Mutating an antibody Fv against a halobacterial output domain

The binder covers a surface of short helices and loops, where nonpolar side chains lie between scattered aspartates. That surface belongs to a Halobacterial output domain-containing protein from Natronococcus, and the sequence used here may be just one domain of the protein. The binder is an antibody Fv, with residues numbered sequentially along each chain rather than by an antibody convention. All structures and effects on binding described here are computed, and none has been tested at the bench.

Target: MSVSPPSDRLTPIDDAAGRTVYYDADRDTYHVWWTDDGPQSASTALVLAVGAVLETDPAELEALSRRVDPDALDALFSHWARHGLESGRVSFQFARCSVTGYASGEFRIELPDSD

Starting design: VH: EVKLEESGGGLVQPGGSMKLSCAASGFTFSVEQMDWVRQSPEKGLEWVAEINAPVFGGAIHYAESVKGRFTVSRDDSKSSVYLQMNSLRAEDTGIYYCSGRRLFYWGQGTLVTVSA VL: QVVLTQSPGIMSASPGEKVTITCSASSSVKGMYWFQQKPGTSPKLWIYSTSRLASGVPARFRGSGSGTSYSLTISRMEAEDAATYYCQQNSENPVTFGGGTKLEIK

Predicted structure:
């Protein structure tokens, strides 16, 4: 259960590529899981999820490369997946969201409070 | 269903110019790198150019054999990628493929013939 | 740049025969991609990340290797497998392809 969302606790939201982003109303957080068993990179999964959260076409988002090197992010997640690591995280701001990536392949996305 | 449709190929004289177009559908174009790859009997498959999505920095790279002569561009509002080819040479002759998602998707190709 | 050398250039195999196509890299790469091409059609992604089959690829295909030595194996040749196979690396710029192996059915 650590990487699978409970079906009755989360609200699914589809992204543009058909990957499901889950909303946790109790925490006001969004979640997407990336796995190394498909052709899509971790950075692409993140961008699509943030686009779905913000209801914004990826072409209109802030460039992820301004916040983190997308190739480095992809390499980190691929490394975690290949070695079966379950602890580890990276956090950064992207498109006004707080993003945390976990070694499990999860991205947790959180809108900041308004000023 | 993924579709990539190239157009704009044909016969051109050495030193001439030509612009190839590729219209994409069936995937999220705005998050994907697009590439041009060409194929000839003499050189086989040869990567030509890449253009990344703007959200990933929009980086553009060219094969050494085409630098300074070819320009790749994209229009995300039309889900299209382009290849402007100038100063064409006989060795540029081949079938030009549009490719998406870092060479996962391929179009049918368009023939470019540079007559010598 | 990384030069990929495929062997053999051309081969024939009878139905049911095991087929192995090799790809040798001039320097170490992190993985290999394989494409199938039939006459009059564009290349199709066949194997990615060394060992992962693309969608719709029969289970009789297998990819393996590391470093400078990679292979594509067909456990039991079928007539529909006759095609040209290309290896490709993207670990180092520029992306490069092998020269191809033409596989024919006997």
């Amino acid at each position: 259960m650590s990487v699978s969302p409970p079906s009755d606790r989360l609200t699914p939201i589809d992204d543009a590529a058909g990957r499901t982003v889950y909303y946790d109303a109790d925490r006001d957080t969004y979640h997407v899981w990336w796995t190394d068993d498909g052709p899509q990179s971790a950075s692409t999964a993140l961008v699509l999820a943030v686009g779905a959260v913000l209801e914004t076409d990826p072409a209109e988002l802030e460039a992820l490369s301004r916040r983190v090197d997308p190739d480095a992010l992809d390499a980190l997640f691929s490394h975690w997946a290949r070695h079966g690591l379950e602890s580890g995280r990276v956090s950064f701001q992207f498109a006004r969201c707080s993003v945390t990536g976990y070694a499990s392949g999860e991205f947790r996305i959180e809108l900041p409070d308004s000023d | 269903e993924v579709k990539l449709e190239e157009s704009g190929g044909g016969l051109v004289q050495p030193g001439g110019s030509m612009k190839l177009s590729c219209a994409a559908s069936g995937f999220t174009f705005s998050v994907e790198q697009m590439d041009w790859v060409r194929q000839s009997p003499e050189k086989g498959l040869e990567w030509v150019a890449e253009i990344n999505a703007p959200v990933f920095g929009g980086a553009i790279h060219y094969a050494e054999s085409v630098k300074g002569r070819f320009t790749v561009s994209r229009d995300d509002s039309k889900s299209s990628v382009y290849l402007q080819m100038n100063s064409l040479r006989a060795e540029d002759t081949g079938i030009y493929y549009c490719s998406g998602r870092r060479l996962f998707y391929w179009g049918q190709g368009t023939l470019v013939t540079v007559s010598a | 740049q990384v030069v990929l050398t495929q062997s053999p250039g051309i081969m024939s195999a009878s139905p049911g025969e095991k087929v192995t196509i090799t790809c040798s890299a001039s320097s170490s790469v992190k993985g290999m991609y394989w494409f199938q091409q039939k006459p009059g059609t564009s290349p199709k992604l066949w194997i990615y990340s060394t060992s992962r089959l693309a969608s719709g690829v029969p289970a009789r295909f297998r990819g393996s290797g590391s470093g400078t030595s990679y292979s594509l194996t067909i456990s039991r040749m079928e007539a529909e497998d006759a095609a040209t196979y290309y290896c490709q690396q993207n670990s180092e710029n520029p992306v490069t392809f092998g020269g191809g192996t033409k596989l024919e059915i006997k």

In the starting model, heavy-chain CDR-H1 lies against target Thr44, Leu48 and the stretch from Asp57 to Ala59. CDR-H2 reaches target Ser43, Thr44, Val47, Leu64 and Pro70, while CDR-H3 covers target Pro39 and Gln40. Light-chain Arg52 meets the backbone of target Asp36. Each candidate is made from the running best and compared with it.

Candidate 1. Heavy-chain T28V and E32L together score above the starting design. Thr28 rests on target Leu48; Val28, with a methyl in place of the hydroxyl, keeps that contact and also reaches target Ala16, Ala17 and Pro58. Neither Glu32 nor Leu32 has a steady target contact. Elsewhere, heavy-chain Ser30 settles against target Pro58, and heavy-chain Arg102 gains a salt bridge to target Asp71. Valine plausibly suits the nonpolar patch, and removing a glutamate may help near an acidic target, but their contributions cannot be separated. Both mutations carry forward.

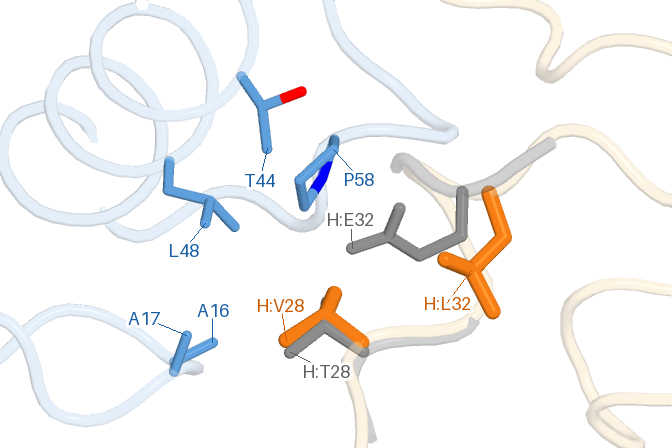
Heavy-chain T28V and E32L near target Ala16, Ala17, Thr44, Leu48 and Pro58, with old side chains gray, new ones orange and target residues blue. Here and below, any dashes link polar atoms that lie close in one sampled model; only those that persist from model to model count as bonds in the text.

Candidate 2. Heavy-chain R102K, in CDR-H3, comes out ahead in the prediction. Lysine keeps the positive charge and makes the same salt bridge to target Asp71 as arginine, while neighboring heavy-chain Arg101 loses a hydrogen bond to the backbone of target Pro39. These contacts do not explain the gain. This candidate becomes the running best.

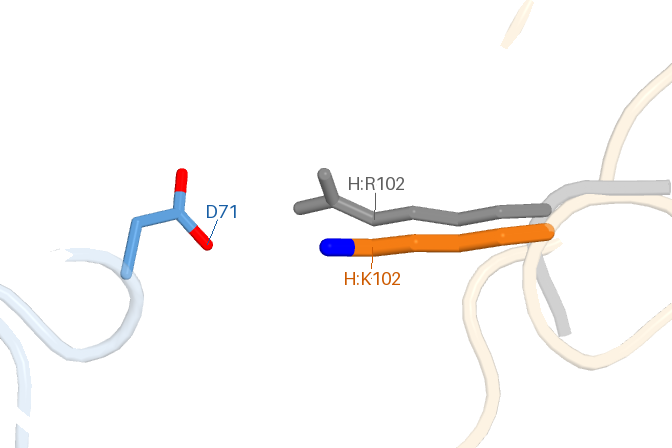
Heavy-chain R102K beside target Asp71.

Candidate 3. Heavy-chain V31N with light-chain Y48R scores far below the running best. Before the change, Val31 nestles among target Thr44, Leu48 and Pro58, and the framework residue Tyr48 lies on target Pro39. The candidate has no reliable docked structure, so its new contacts cannot be read. An amide in a nonpolar hollow and a charge against a proline could each be costly. Neither mutation is kept.

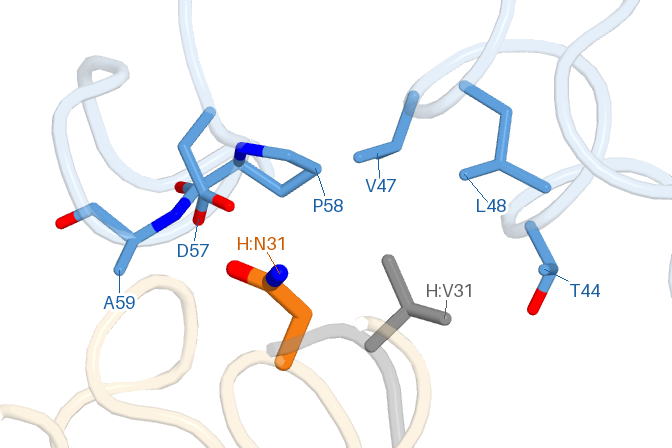
Heavy-chain V31N, laid onto the earlier design's pose, with target Thr44, Val47, Leu48, Asp57, Pro58 and Ala59.

Candidate 4. Heavy-chain S30M and G57N are predicted to destabilize the complex severely. In the running best, Ser30 hydrogen-bonds to target Asp57 while lying against Pro58 and Ala59, and the backbone of Gly57 hydrogen-bonds to target Ser65. With both replaced, the model finds no convincing placement. Methionine lacks the hydroxyl and needs more room, and asparagine may restrict the CDR-H2 backbone; either could be responsible.

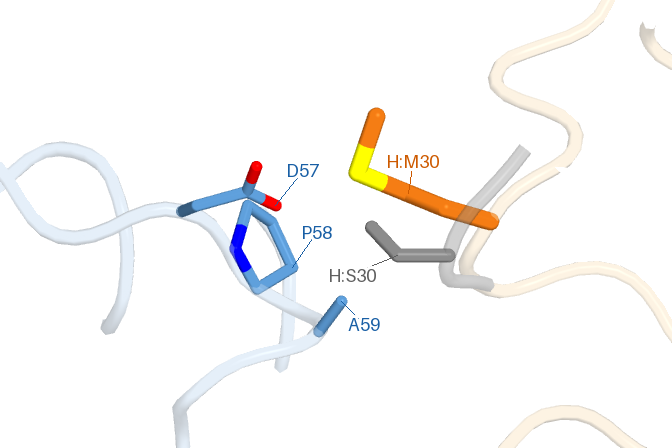
Heavy-chain S30M beside target Asp57, Pro58 and Ala59.

Candidate 5. With heavy-chain V28M and light-chain R52W, the design comes out far behind in the prediction. Met28 touches target Leu48 and Pro58 just as Val28 does. The clearer change is in CDR-L2, where Arg52 has a salt bridge and a backbone hydrogen bond to target Asp36, but Trp52 only grazes Asp36 and Asp37. A large neutral ring seems a poor partner for this acidic loop, although methionine may share the blame.

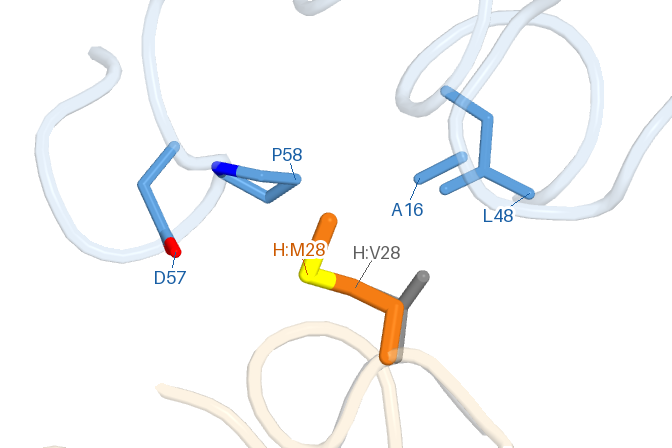
Heavy-chain V28M with target Ala16, Leu48, Asp57 and Pro58.

Candidate 6. Heavy-chain F56N, on its own, scores far below the running best. The Phe56 ring in CDR-H2 lies against target Ser43, Thr44, Val47, Leu64 and Pro70, and the asparagine version cannot be docked with confidence. A short polar amide probably cannot replace the broad nonpolar face that spans these helical residues. Phenylalanine stays.

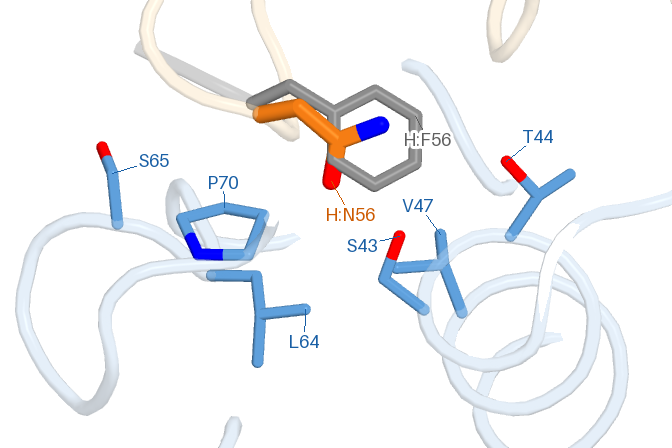
Heavy-chain F56N among target Ser43, Thr44, Val47, Leu64, Ser65 and Pro70.

Candidate 7. Heavy-chain R101K with light-chain G31E is predicted to stabilize the complex. Arg101 only skims target Pro39 and Gln40 in the running best, whereas Lys101 packs against Pro39, perhaps because its slimmer end lets the hydrocarbon stem approach the ring. Light-chain position 31 has no steady target contact as glycine or glutamate. Heavy-chain Lys102 loses its salt bridge to target Asp71, which suggests that this pairing is dispensable. Neither mutation can be credited alone, and both join the running best.

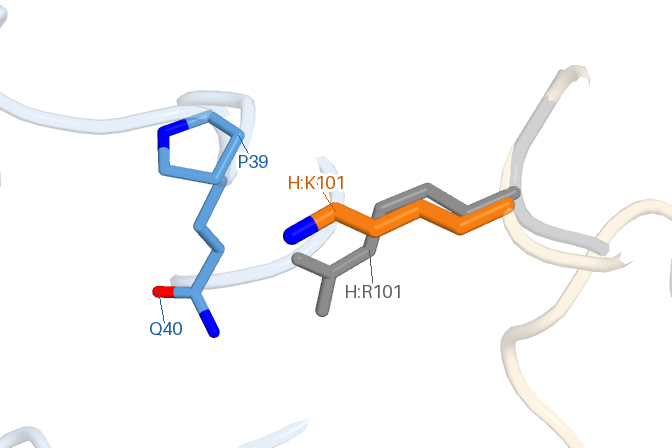
Heavy-chain R101K beside target Pro39 and Gln40.

Candidate 8. Heavy-chain F56G comes out far behind in the prediction. Glycine removes the ring that covers target Ser43, Thr44, Val47 and Pro70, and no trustworthy pose remains. Since this mutation adds no polar side chain, it suggests that the lost packing is itself a problem, possibly compounded by a more flexible loop.

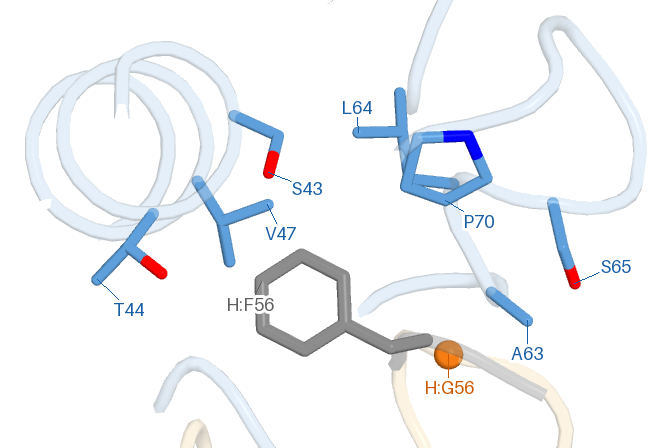
Heavy-chain F56G with target Ser43, Thr44, Val47, Ala63, Leu64, Ser65 and Pro70.

Candidate 9. Pairing heavy-chain S30R with light-chain R52T is predicted to destabilize the complex greatly. The mutations remove the Ser30 hydroxyl that bonds to target Asp57 and the Arg52 charge that pairs with target Asp36, and the binder's placement becomes uncertain. Arginine at position 30 could in principle pair with Asp57, but it may be too long for the space beside target Pro58 and Ala59. The two effects are not separated.

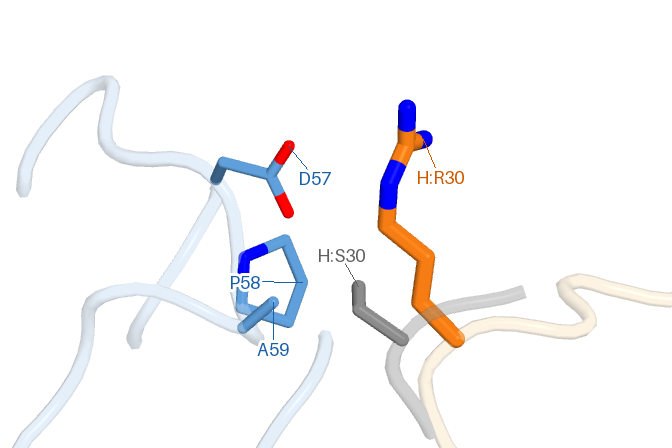
Heavy-chain S30R beside target Asp57, Pro58 and Ala59.

Candidate 10. Heavy-chain V55L scores far below the running best. Val55 rests on target Val47 and makes a backbone-to-backbone hydrogen bond with target Leu64. Leu55 keeps both, extends to target Pro58 and Leu61, and adds a backbone bond to target Ser65. However, heavy-chain Ser30 loses its hold on target Asp57 and Pro58, and heavy-chain framework Asp76 leaves target Ala59. The longer side chain appears to wedge the neighboring surfaces apart, so its extra local contacts come at the expense of others.

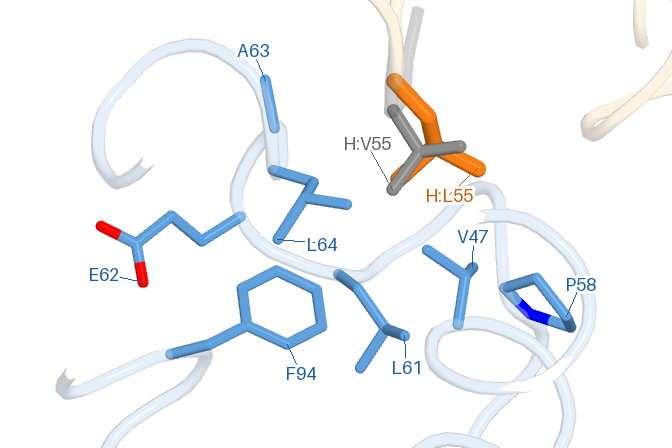
Heavy-chain V55L with target Val47, Pro58, Leu61, Glu62, Ala63, Leu64 and Phe94.

Candidate 11. Light-chain R52G comes out behind in the prediction, by a clear but not drastic margin. Arg52 forms a salt bridge with target Asp36, while glycine has no steady contact. The charge pair therefore seems useful, though the binder still docks without it. The steeper falls of candidates 5 and 9 probably involve more than losing this bridge. Arginine is retained.

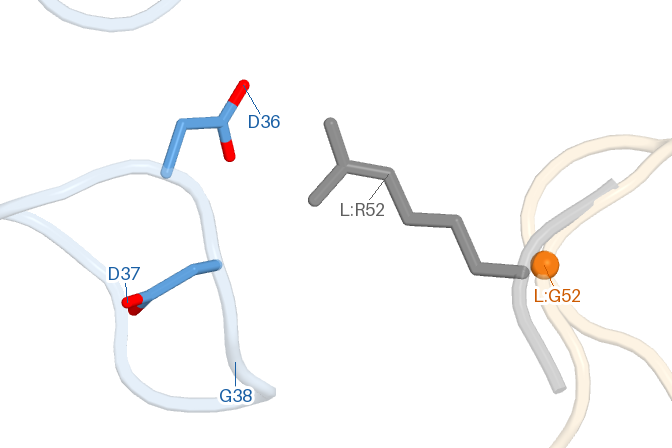
Light-chain R52G near target Asp36, Asp37 and Gly38.

Candidate 12. Heavy-chain F56L and light-chain Y48F together score far below the running best. Phe56 covers target Ser43, Thr44, Val47 and Pro70, while Tyr48 now only brushes target Gly38 and Pro39. The double mutant yields no dependable pose. Leucine is nonpolar but lacks the flat ring, making it the likelier cause, though the loss of the tyrosine hydroxyl is not tested separately.

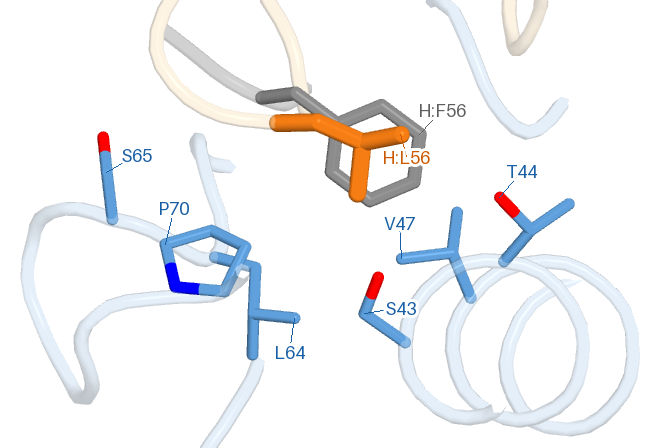
Heavy-chain F56L among target Ser43, Thr44, Val47, Leu64, Ser65 and Pro70.

Candidate 13. For heavy-chain S30Y, the prediction is a sharply destabilized complex. Serine fits against target Pro58 and Ala59 while bonding to Asp57; with tyrosine, the model cannot settle on a binding position. Tyrosine also has a hydroxyl, but carries it at the far end of a rigid ring, so the site seems to need a short side chain as well as suitable chemistry.

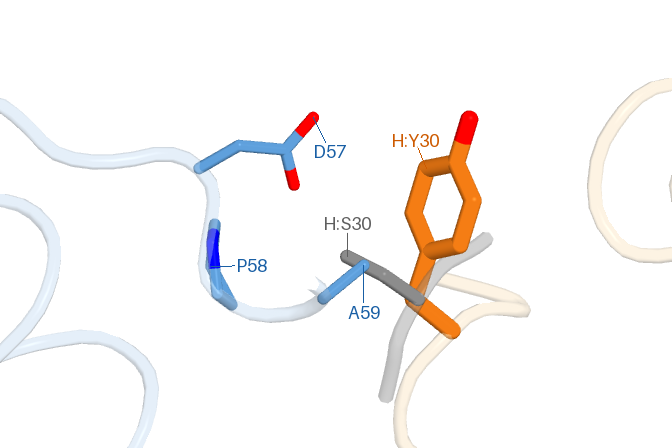
Heavy-chain S30Y beside target Asp57, Pro58 and Ala59.

Candidate 14. Heavy-chain G57S with F104L comes out far behind in the prediction. Position 57 makes only glancing contact with target Ser65 before and after, and heavy-chain Phe56 gains a backbone hydrogen bond to that serine. In CDR-H3, Phe104 packs against target Pro39, but Leu104 hardly reaches it, and heavy-chain Lys101 loses its contact there too. Aromatic rings pair well with proline, so uncovering Pro39 is a plausible cause, although a cost from replacing the glycine cannot be excluded.

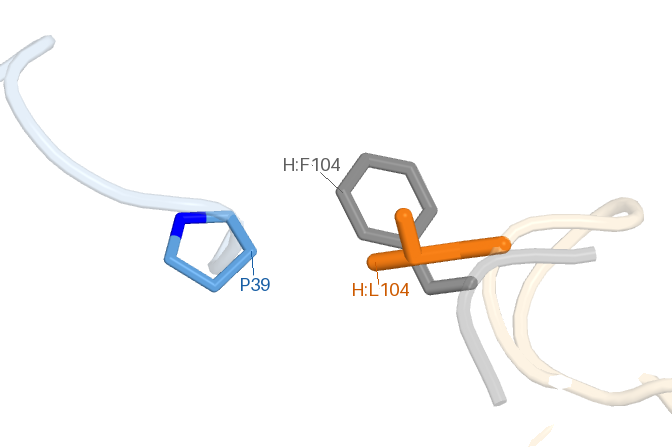
Heavy-chain F104L beside target Pro39.

Candidate 15. Heavy-chain V55F and K101I are predicted to destabilize the complex by a wide margin. The running best has Val55 on target Val47, with its backbone bonded to target Leu64, and Lys101 on target Pro39. No credible pose emerges for the candidate. Since leucine already seems too large at position 55, phenylalanine probably crowds the site as well; the part played by Ile101 is unresolved.

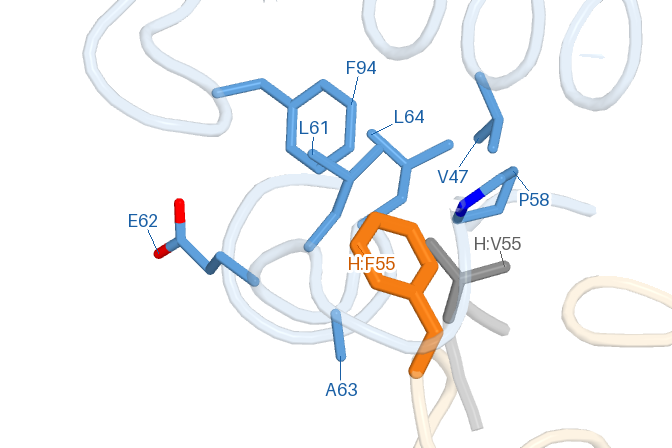
Heavy-chain V55F, laid onto the earlier design's pose, with target Val47, Pro58, Leu61, Glu62, Ala63, Leu64 and Phe94.

Candidate 16. The combination of heavy-chain V31K and P54V scores far below the running best. Val31 sits among target Thr44, Leu48 and Pro58, whereas Pro54 only grazes target Ala63, and the mutant's docking is too uncertain to interpret. Lysine would bring a charge into a mostly nonpolar hollow, echoing the polar substitution in candidate 3. Removing the proline could also reshape CDR-H2.

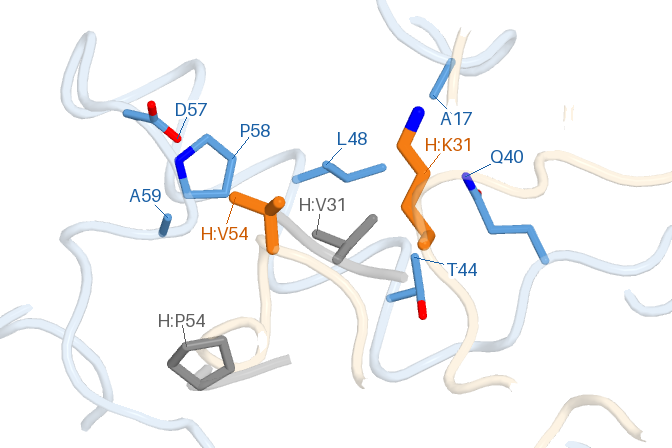
Heavy-chain V31K and P54V with target Ala17, Gln40, Thr44, Leu48, Asp57, Pro58 and Ala59.

Candidate 17. Heavy-chain F56W with light-chain Y48N comes out far behind in the prediction. Trp56 keeps the contacts of Phe56 with target Ser43, Thr44, Val47 and Pro70 and adds Leu64, while Asn48 loses the tyrosine's faint contact with target Gly38 and Pro39. Heavy-chain Val28 shifts from target Pro58 toward Ala16 and Ala17, heavy-chain Val31 leaves target Leu48, and heavy-chain Lys101 leaves target Pro39. Either the larger ring or the missing tyrosine may unseat the binder in this way.

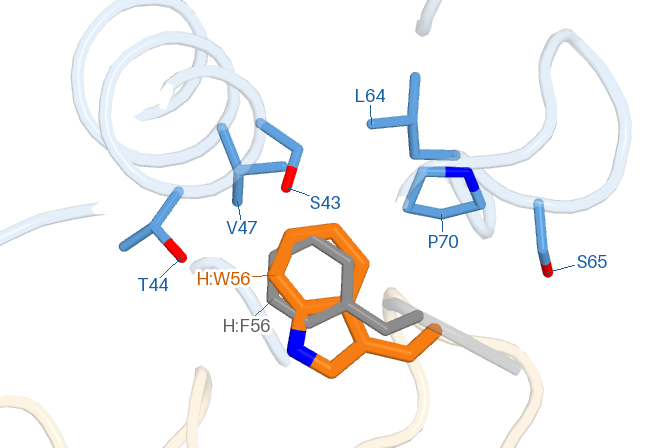
Heavy-chain F56W among target Ser43, Thr44, Val47, Leu64, Ser65 and Pro70.

Candidate 18. Heavy-chain S30W scores far below the running best. Tryptophan replaces the small hydroxyl side chain that bonds to target Asp57 beside Pro58 and Ala59, and the complex no longer takes a well-defined arrangement. As with methionine, arginine and tyrosine, the simplest inference is that there is too little room.

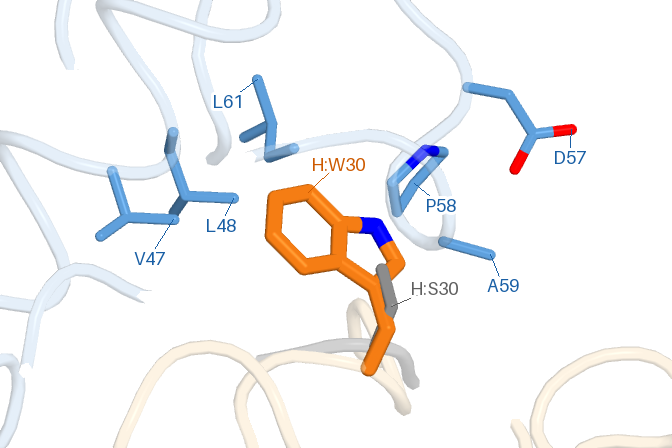
Heavy-chain S30W with target Val47, Leu48, Asp57, Pro58, Ala59 and Leu61.

The best design overall is candidate 7, which carries heavy-chain T28V, E32L, R101K and R102K and light-chain G31E. It scores far above the starting design, and its interface is modeled with confidence.

Final design: VH: EVKLEESGGGLVQPGGSMKLSCAASGFVFSVLQMDWVRQSPEKGLEWVAEINAPVFGGAIHYAESVKGRFTVSRDDSKSSVYLQMNSLRAEDTGIYYCSGKKLFYWGQGTLVTVSA VL: QVVLTQSPGIMSASPGEKVTITCSASSSVKEMYWFQQKPGTSPKLWIYSTSRLASGVPARFRGSGSGTSYSLTISRMEAEDAATYYCQQNSENPVTFGGGTKLEIK

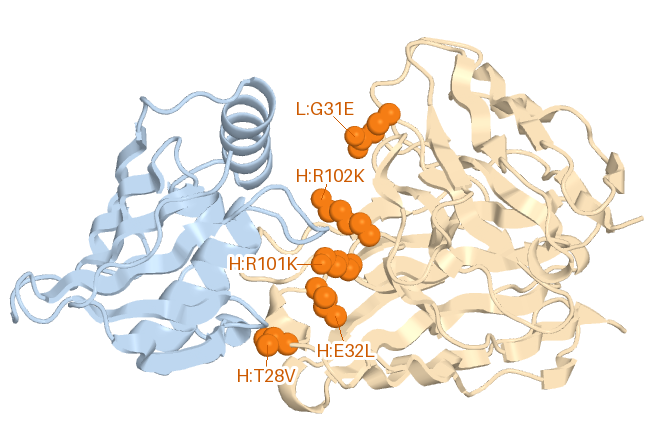
The whole final complex, with the target pale blue, the binder pale orange and side chains that differ from the start shown as orange spheres.

Against this target, the predictions favor closely fitted side chains in CDR-H1 and CDR-H2. The clearest preferences, each supported by single mutations, are for heavy-chain Phe56 across target Ser43, Thr44, Val47 and Pro70; a compact heavy-chain Val55 on target Val47, with its backbone bonded to Leu64; and a small heavy-chain Ser30 donating a hydrogen bond to target Asp57. Paired mutations suggest that heavy-chain positions 28 and 31 suit small nonpolar residues such as valine against target Leu48 and Pro58.

Around that center, the favored design covers target Pro39 with heavy-chain Phe104 and Lys101, rests heavy-chain Asp76 on target Ala59, and offers target Asp36 a positive charge from light-chain Arg52. Lysine is preferred to arginine at heavy-chain position 102, though it need not keep a salt bridge to target Asp71.

The predictions argue against bulk at heavy-chain positions 30 and 55, removing the ring at 56, and dropping the charge at light-chain 52; more tentatively, they disfavor polar residues at heavy-chain 31. A larger side chain that gains contacts of its own is a poor trade when it displaces those of its neighbors.